A tryptophan sits on a helix of our target, a VOC family protein from Sphingomonadales. Together with some largely hydrophobic strands and the N-terminal loop, it forms the site for a 76-residue minibinder. Every structure and outcome here is a prediction, with no measurement behind it.

Here is the target: MSSVFGPIRQLGFMSRDIDRSMRHFVDTWGVGPWYVLRNLPVPMRYEGEQTDLVISIAMANCADLQLEIVVQHNDAPSLYRDALAKTPDLHVQHVAIWAEDPAAVEAGAREKGWQSVFETLSPPGRSVFVIHPDAPEVCIEISDRDPFKDAAREAIKQIASTWDGSEPVRDGLPDAPK

And here is our starting binder: MILNFAEVLRIINEFYEESLDDPVESEEDVEELFEKWAKENGYPISLEDFDPALKQVFKVFAQYMLVYYRVEKKEE

Folding the sequences together gives this model.
């Protein structure tokens, strides 16, 4: 595999109701458990300007692929808000790769016509979202291998692999795997 | 035969990882490639039978593969 981005690790969904969306995944497809962080203040840069989002994020695993549900609670300009304006129901808004060197991946993607449009301004780690005019339905999140993020990623994946259906929605992040 | 969401998603991801370097010029090309690949690997699935959410997921992967081939592989 020799792509600029590497393998896809996450599907990111936009939603207007995080609890209903988590319940849908659990009840309809048996996907869980979900770990939810609610009402996070997240400063971002969108199209060159700082914007201060308030979002909730839920994460679960479907085998090796992480599923993320995002709800934006405020009207701050963002790629998330624009996606919901186009498609108000639950939908895939981005796919994510997890990069050892996100700046190098971003630079390589820009050389190939991808445009950096949306990025985090606060820890943990860094994420940048790129789009390409020839792929209007694709948004790629280039996310780093920050140790805190990786610990959560692995823990959620491991818990999902042996999940018995109990406690399908859990507040916060799981403990690191043992 | 009906596979659950997790199994179909894993199969789509496997297809993507194994077929990224294959030439494709349209979303239809990716669909044909997937159907051939799935048959060759003995997966009992067809795009026509996908849940709408999985159809959207597949379309996202397909558009990524088209851009990858056009921009990175074909121009190599």
């Amino acid at each position: 595999m020799s792509s600029v981005f590497g393998p896809i690790r996450q599907l990111g969904f936009m939603s207007r109701d995080i609890d209903r969306s988590m319940r849908h995944f659990v009840d309809t497809w048996g996907v869980g458990p979900w770990y939810v962080l609610r009402n996070l203040p997240v400063p971002m840069r969108y199209e060159g300007e700082q914007t201060d989002l308030v979002i909730s994020i839920a994460m679960a695993n479907c085998a090796d692929l992480q599923l993320e549900i995002v709800v934006q609670h405020n009207d701050a300009p963002s790629l998330y808000r624009d996606a919901l304006a186009k498609t108000p129901d639950l939908h895939v808004q981005h796919v994510a790769i997890w990069a050892e060197d996100p700046a190098a991946v971003e630079a390589g993607a820009r050389e190939k016509g991808w445009q950096s449009v949306f990025e985090t301004l606060s820890p943990p780690g860094r994420s940048v979202f790129v789009i390409h005019p020839d792929a209007p339905e694709v948004c790629i999140e280039i996310s780093d291998r920050d140790p805190f993020k990786d610990a959560a990623r692995e823990a959620i994946k491991q818990i999902a692999s042996t999940w018995d259906g109990s406690e399908p929605v859990r507040d916060g992040l799981p403990d690191a795997p043992k | 035969m009906i596979l659950n969401f997790a199994e179909v998603l894993r199969i789509i991801n496997e297809f993507y990882e194994e077929s990224l370097d294959d030439p494709v010029e349209s979303e239809e090309d990716v669909e044909e490639l997937f159907e051939k690949w799935a048959k060759e690997n003995g997966y009992p699935i067809s795009l026509e039978d996908f849940d709408p959410a999985l159809k959207q997921v597949f379309k996202v992967f397909a558009q990524y593969m088209l851009v990858y081939y056009r921009v990175e592989k074909k121009e190599e």

Each trial makes swaps in the best binder so far, which I call the parent. Swapped residues are always the binder's, and the residues they touch are the target's.

Trial 1 is L9V+V57Y. L9, on helix 1, rests against target L11, C62, L65 and L67, while V57, on helix 3, meets L11. Predicted binding heads sharply downward, and the binder cannot be placed reliably. Shrinking one side chain while enlarging another may spoil their shared fit around L11.

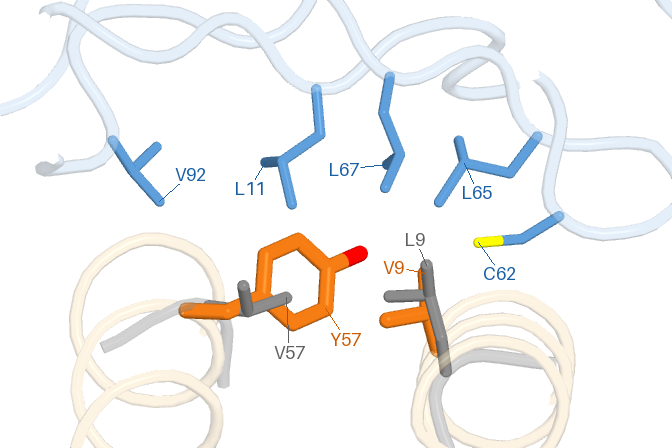
Here is L9V+V57Y near target L11, C62 and L65, with old side chains gray, new ones orange and target residues blue. Here and below, any dashes link polar atoms that lie close in one sampled model; the discussion ignores those that don't recur across predictions.

Trial 2, L9G+A53S, changes that same leucine and an alanine touching target W29. Against the parent, its modelled binding is judged worse. No dependable arrangement emerges. Both swaps reduce hydrophobic character, and glycine may also loosen the helix.

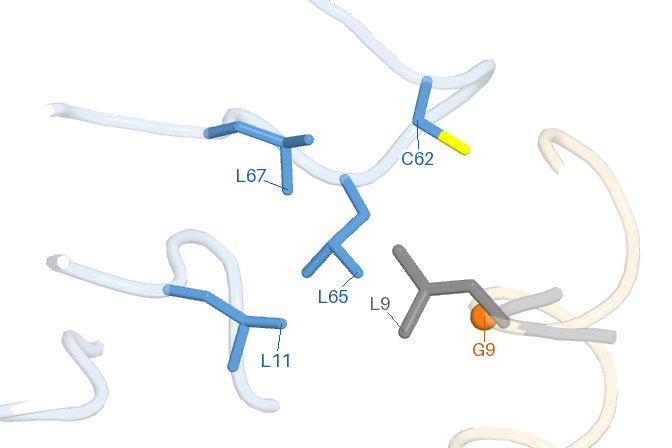
L9G is shown with target L11, C62, L65 and L67.

In trial 3 we have F61L+V67I. F61 contacts target I8 and L11, and V67 contacts W114, H132, D134 and A135. The prediction labels this variant affinity-preserving, so the parent stays. L61 only grazes I8, while I67 keeps most of the valine's partners. Staying hydrophobic probably softens both changes.

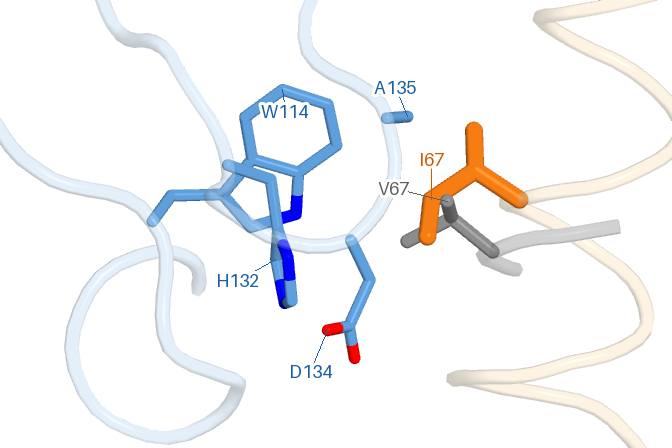
V67I appears among target W114, H132, D134 and A135.

Trial 4, V57Y+V67F, puts rings in place of the valines facing target L11 and W114. This one is a drop, expected to bind far worse. Its placement is uncertain, so crowding is only my guess, though both trials containing Y57 fare badly.

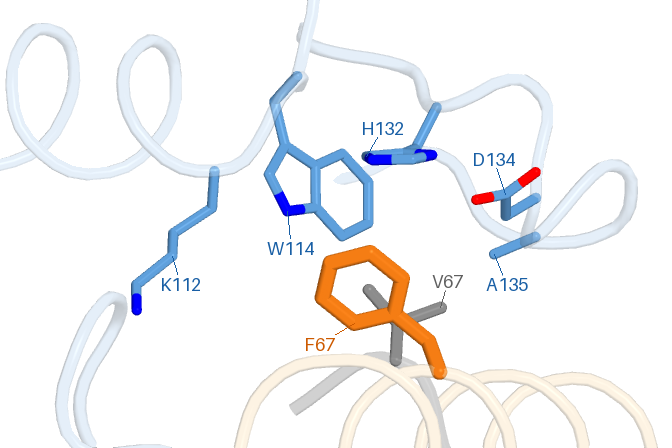
V67F is drawn beside target K112, W114 and H132.

Trial 5, L9M+V57A, returns to the pair sharing target L11. Our calculations indicate that it strongly disfavors complex formation. Again there is no trustworthy geometry. Perhaps alanine leaves a gap that a flexible methionine cannot fill.

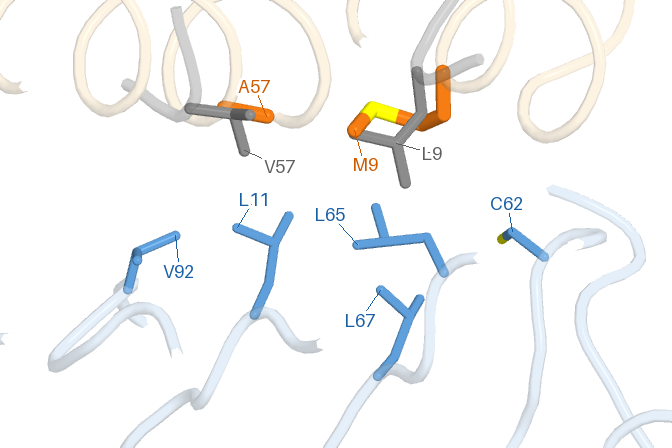
L9M+V57A is shown near target L11, L65 and V92.

Trial 6 is N13Y+A53H. N13 just brushes target I8, and A53 lies against W29. Compared with the parent, the pair produces much tighter predicted binding, and we carry both forward. Y13 hydrogen-bonds to the I8 backbone and leans on I8 and L65, while H53 reaches L90. Both larger side chains plausibly cover surface that was out of reach, but we cannot divide the credit.

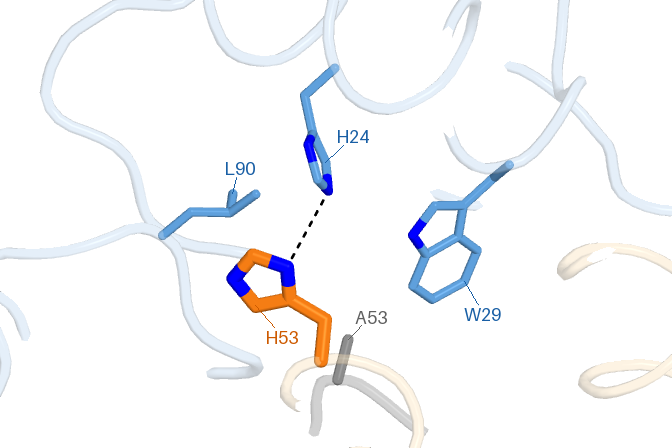
A53H appears with target H24, W29 and L90.

Trial 7 brings V57I+E72Y. V57 touches target L11, and E72 hydrogen-bonds to S3 and the V4 backbone. The direction of computed binding is upward, making this the parent. I57 adds target F13, W29 and V92, and Y72 lies against V4, F5 and K112, hydrogen-bonding to W114. One extra carbon may fill out the hydrophobic patch, while tyrosine seems to bridge the N-terminal loop and W114.

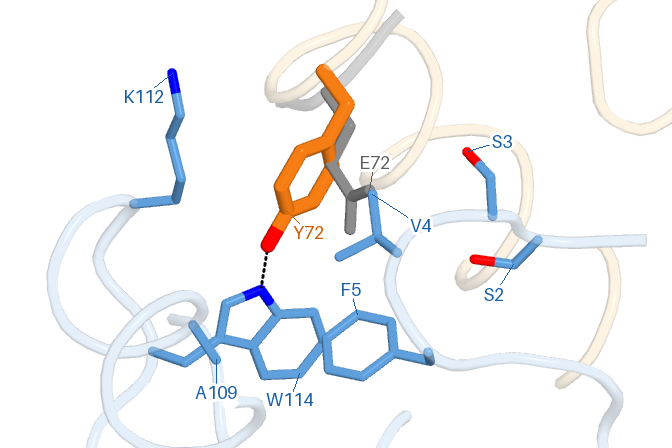
E72Y is drawn with target V4, F5, K112 and W114.

Trial 8 is E17D+F61M. E17 skims target M1, and F61 spans I8 and L11. Set against the parent, its predicted binding comes out worse. D17 gains backbone hydrogen bonding with M1, while M61 keeps only I8, and contacts with target W29 thin out elsewhere. Leucine at 61 also gave up L11 without a net penalty, so that loss alone is an incomplete explanation.

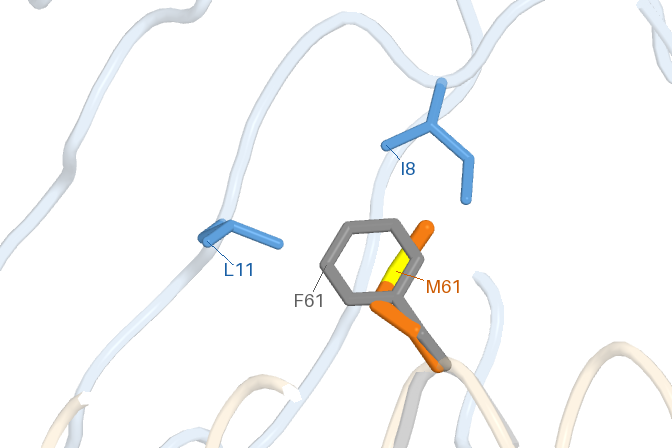
F61M is shown beside target I8 and L11.

Trial 9, L20A+F61G, trims a leucine touching target S2 and removes that same phenylalanine ring. The variant is classed as strongly affinity-lowering in the prediction. With no reliable complex to inspect, I suspect an interface cavity and a less stable helix 3.

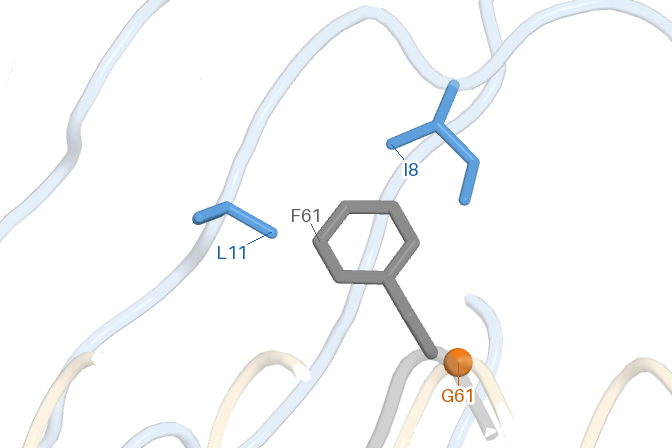
F61G appears with target I8 and L11.

In trial 10, A6E+H53M, the alanine has glancing contact with target W29, V31 and C62, and the histidine meets L90. It is a keeper, predicted to bind better, and becomes the parent. E6 settles against C62 and A63, and M53 touches F13, W29 and L90. Flexible, nonpolar methionine plausibly suits those aromatic neighbors, though E6 may contribute too.

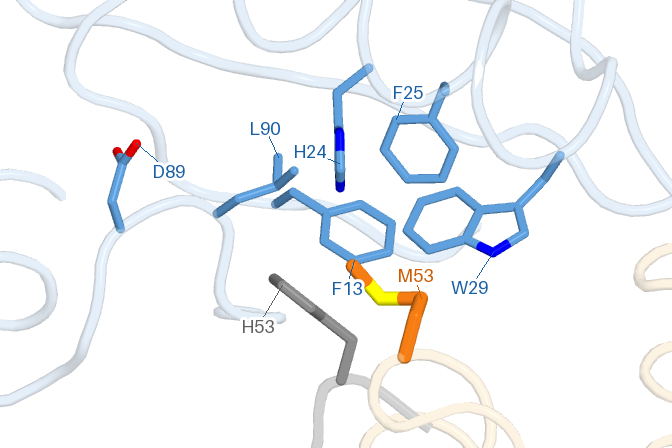
H53M is drawn among target F13, W29 and L90.

Trial 11 is F5P+Y13R. The binder's F5 contacts target W29, V31 and C62, while Y13 covers I8 and L65. The calculations say this disfavors the complex. P5 retains only W29, and R13 keeps the backbone hydrogen bond to I8 without the ring's packing. Lost hydrophobic contact is a likely cause, and proline may also disturb the helix.

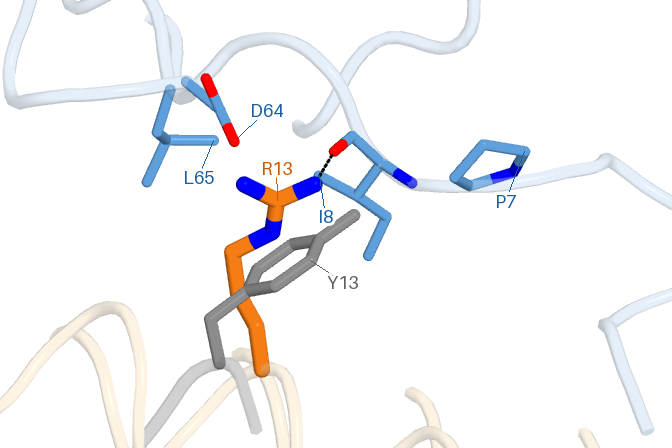
Y13R is shown with target I8, D64 and L65.

Trial 12 is D51M+Y64W. D51, in a loop, hydrogen-bonds to target W29; Y64 does so to S3 and nestles against I8, V95 and I140. These swaps produce looser modelled binding than the parent's. M51 still touches W29, and W64 meets target F5, W114 and I140, but both hydrogen bonds disappear. Extra hydrophobic bulk apparently fails to replace them.

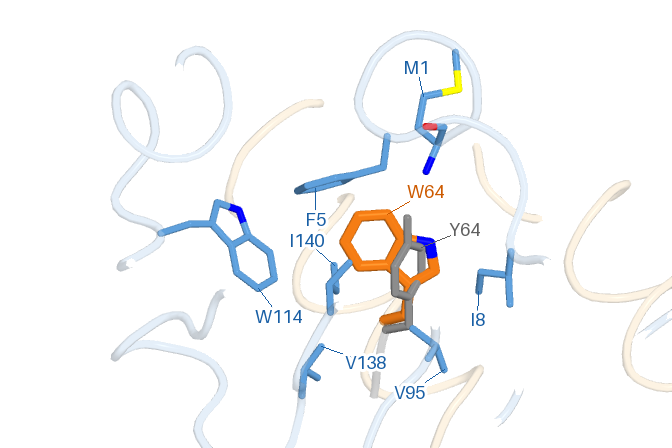
Y64W appears among target F5, I8, W114 and I140.

Trial 13, R10M+Q56L, replaces an arginine salt-bridged to target D64 and a glutamine hydrogen-bonded to H91 and the V92 backbone. Predicted binding moves in neither direction, and the parent stands. M10 contacts C62, A63 and L65, while L56 finds no lasting partner. Either those polar bonds add little over contact with water, or the methionine compensates.

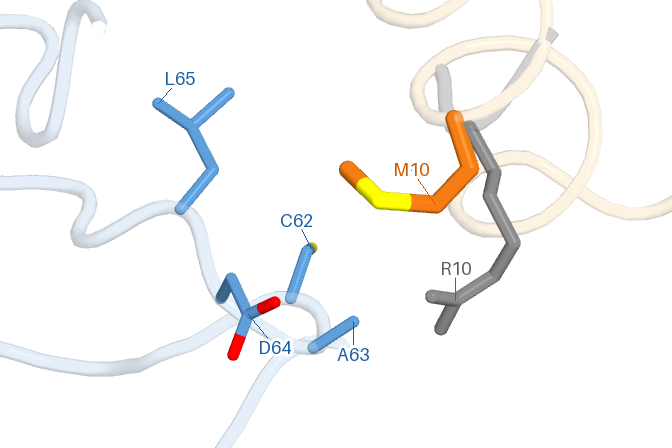
R10M is drawn with target C62, A63, D64 and L65.

Trial 14 is Y16V+Y72E. Y16 lies on target I8 and hydrogen-bonds to its backbone, and Y72 reaches target V4, F5, K112 and W114. Weighed against the parent, computed binding is judged worse. V16 loses steady contact, while E72 hydrogen-bonds to S2, S3 and V4. These new polar bonds seem a poor trade for the aromatic rings.

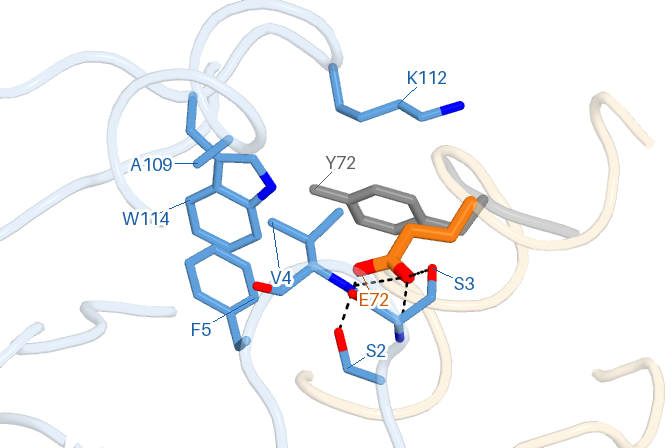
Y72E is shown near target S2, S3, V4 and W114.

In trial 15, Y13E+V71Y, the old tyrosine sits on target I8 and L65, and the valine on K112 and H132. The predicted label is affinity-lowering. Y71 gains a hydrogen bond to H132, but E13 leaves I8 and, although it bonds to the D64 backbone, brings its charge near that aspartate's. Repulsion and weaker coverage of I8 could explain the result.

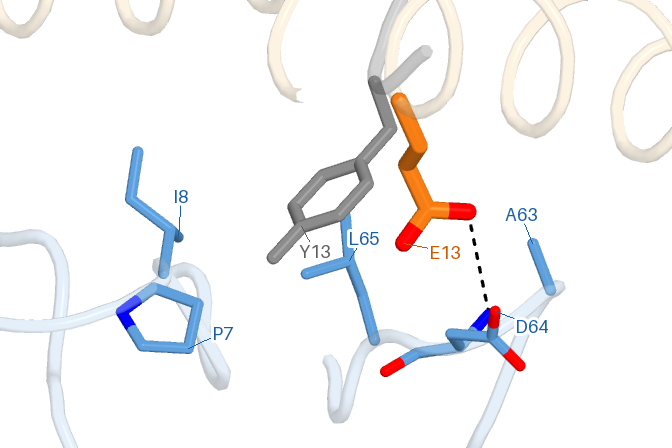
Y13E appears beside target I8, D64 and L65.

Trial 16, D21G+E75N, changes two loop residues. D21 hardly reaches target M1, and E75 has no regular partner. No gain, no loss in expected binding, so we keep the parent. Neither replacement holds on to the target, which suggests these positions are peripheral.

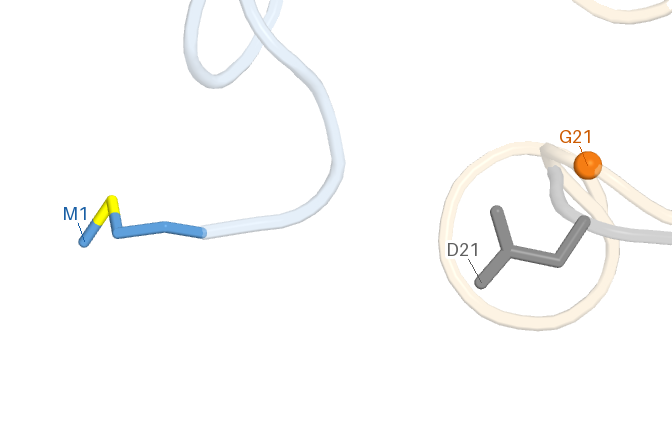
D21G is drawn with target M1.

Trial 17 is Y16E+R70K. Y16 hydrogen-bonds to the target backbone at I8, and R70 does so at D134. By our calculations, the pair strongly disfavors binding. E16 still bonds to I8, but K70 disengages, and binder Y13 loses its own bond to I8. The interface may be shifting, with either swap responsible.

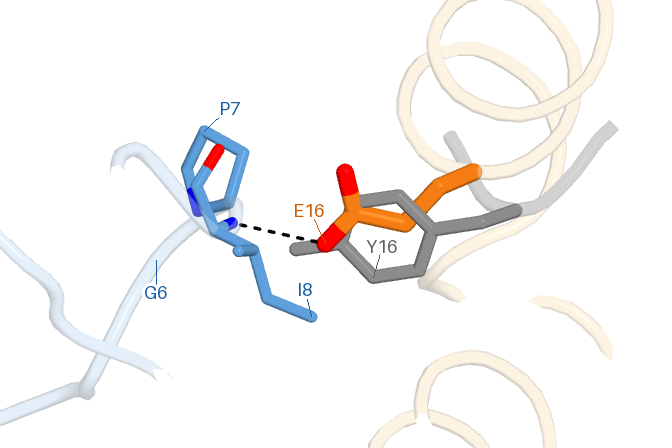
Y16E is shown with target G6, P7 and I8.

Trial 18, Y16R+D21V, changes the same tyrosine on target I8 and the aspartate near M1. Relative to the parent, it produces much looser predicted binding. R16 touches I8 without the hydrogen bond, V21 has no stable contact, and helix 1 loses contacts with A63 and D64. Since position 21 tolerated glycine, losing the tyrosine is the likelier cause, though that is unproven.

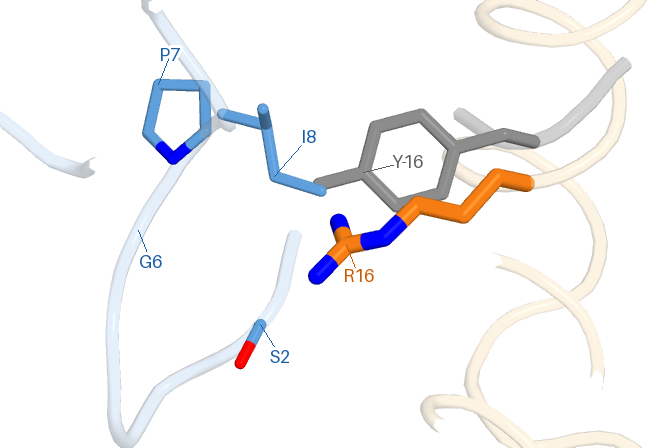
Y16R appears near target S2, P7 and I8.

So the best design overall comes from trial 10. It carries A6E+N13Y+A53M+V57I+E72Y and is predicted to bind far better than the start, with a confidently modelled interface.

Here is its sequence: MILNFEEVLRIIYEFYEESLDDPVESEEDVEELFEKWAKENGYPISLEDFDPMLKQIFKVFAQYMLVYYRVYKKEE

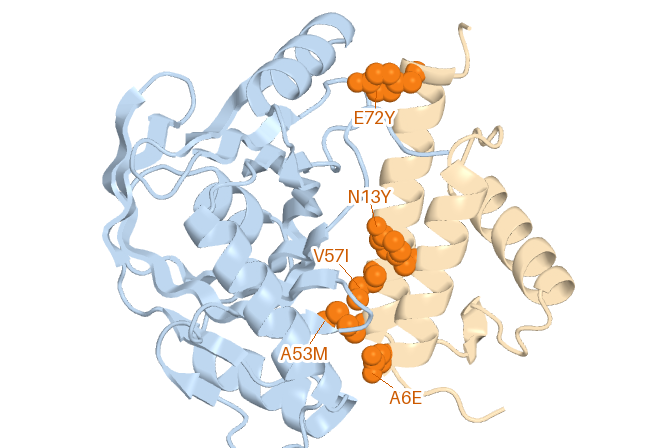
The whole complex shows the target in pale blue and the binder in pale orange, with side chains changed from the start as orange spheres.

What, then, does this target want? Bearing in mind that every swap came paired, the predictions favor hydrophobic coverage edged with tyrosines. On binder helix 1, that means an aromatic F5 against target W29, leucine at 9 beside C62 and L65, and tyrosines at 13 and 16 that both cover I8 and bond to its backbone. On helix 3, they favor methionine at 53 and isoleucine at 57 around target F13, a substantial hydrophobic residue at 61, a compact branched one at 67, and tyrosines at 64 and 72 along the target's N-terminal loop.

The predictions leave more latitude at binder positions 10, 21, 56 and 75. They weigh against designs with glycine or proline at these helical contacts, rings at 57 or 67, smaller side chains at 9 or 57, or charges in place of the tyrosines at 13, 16 and 72.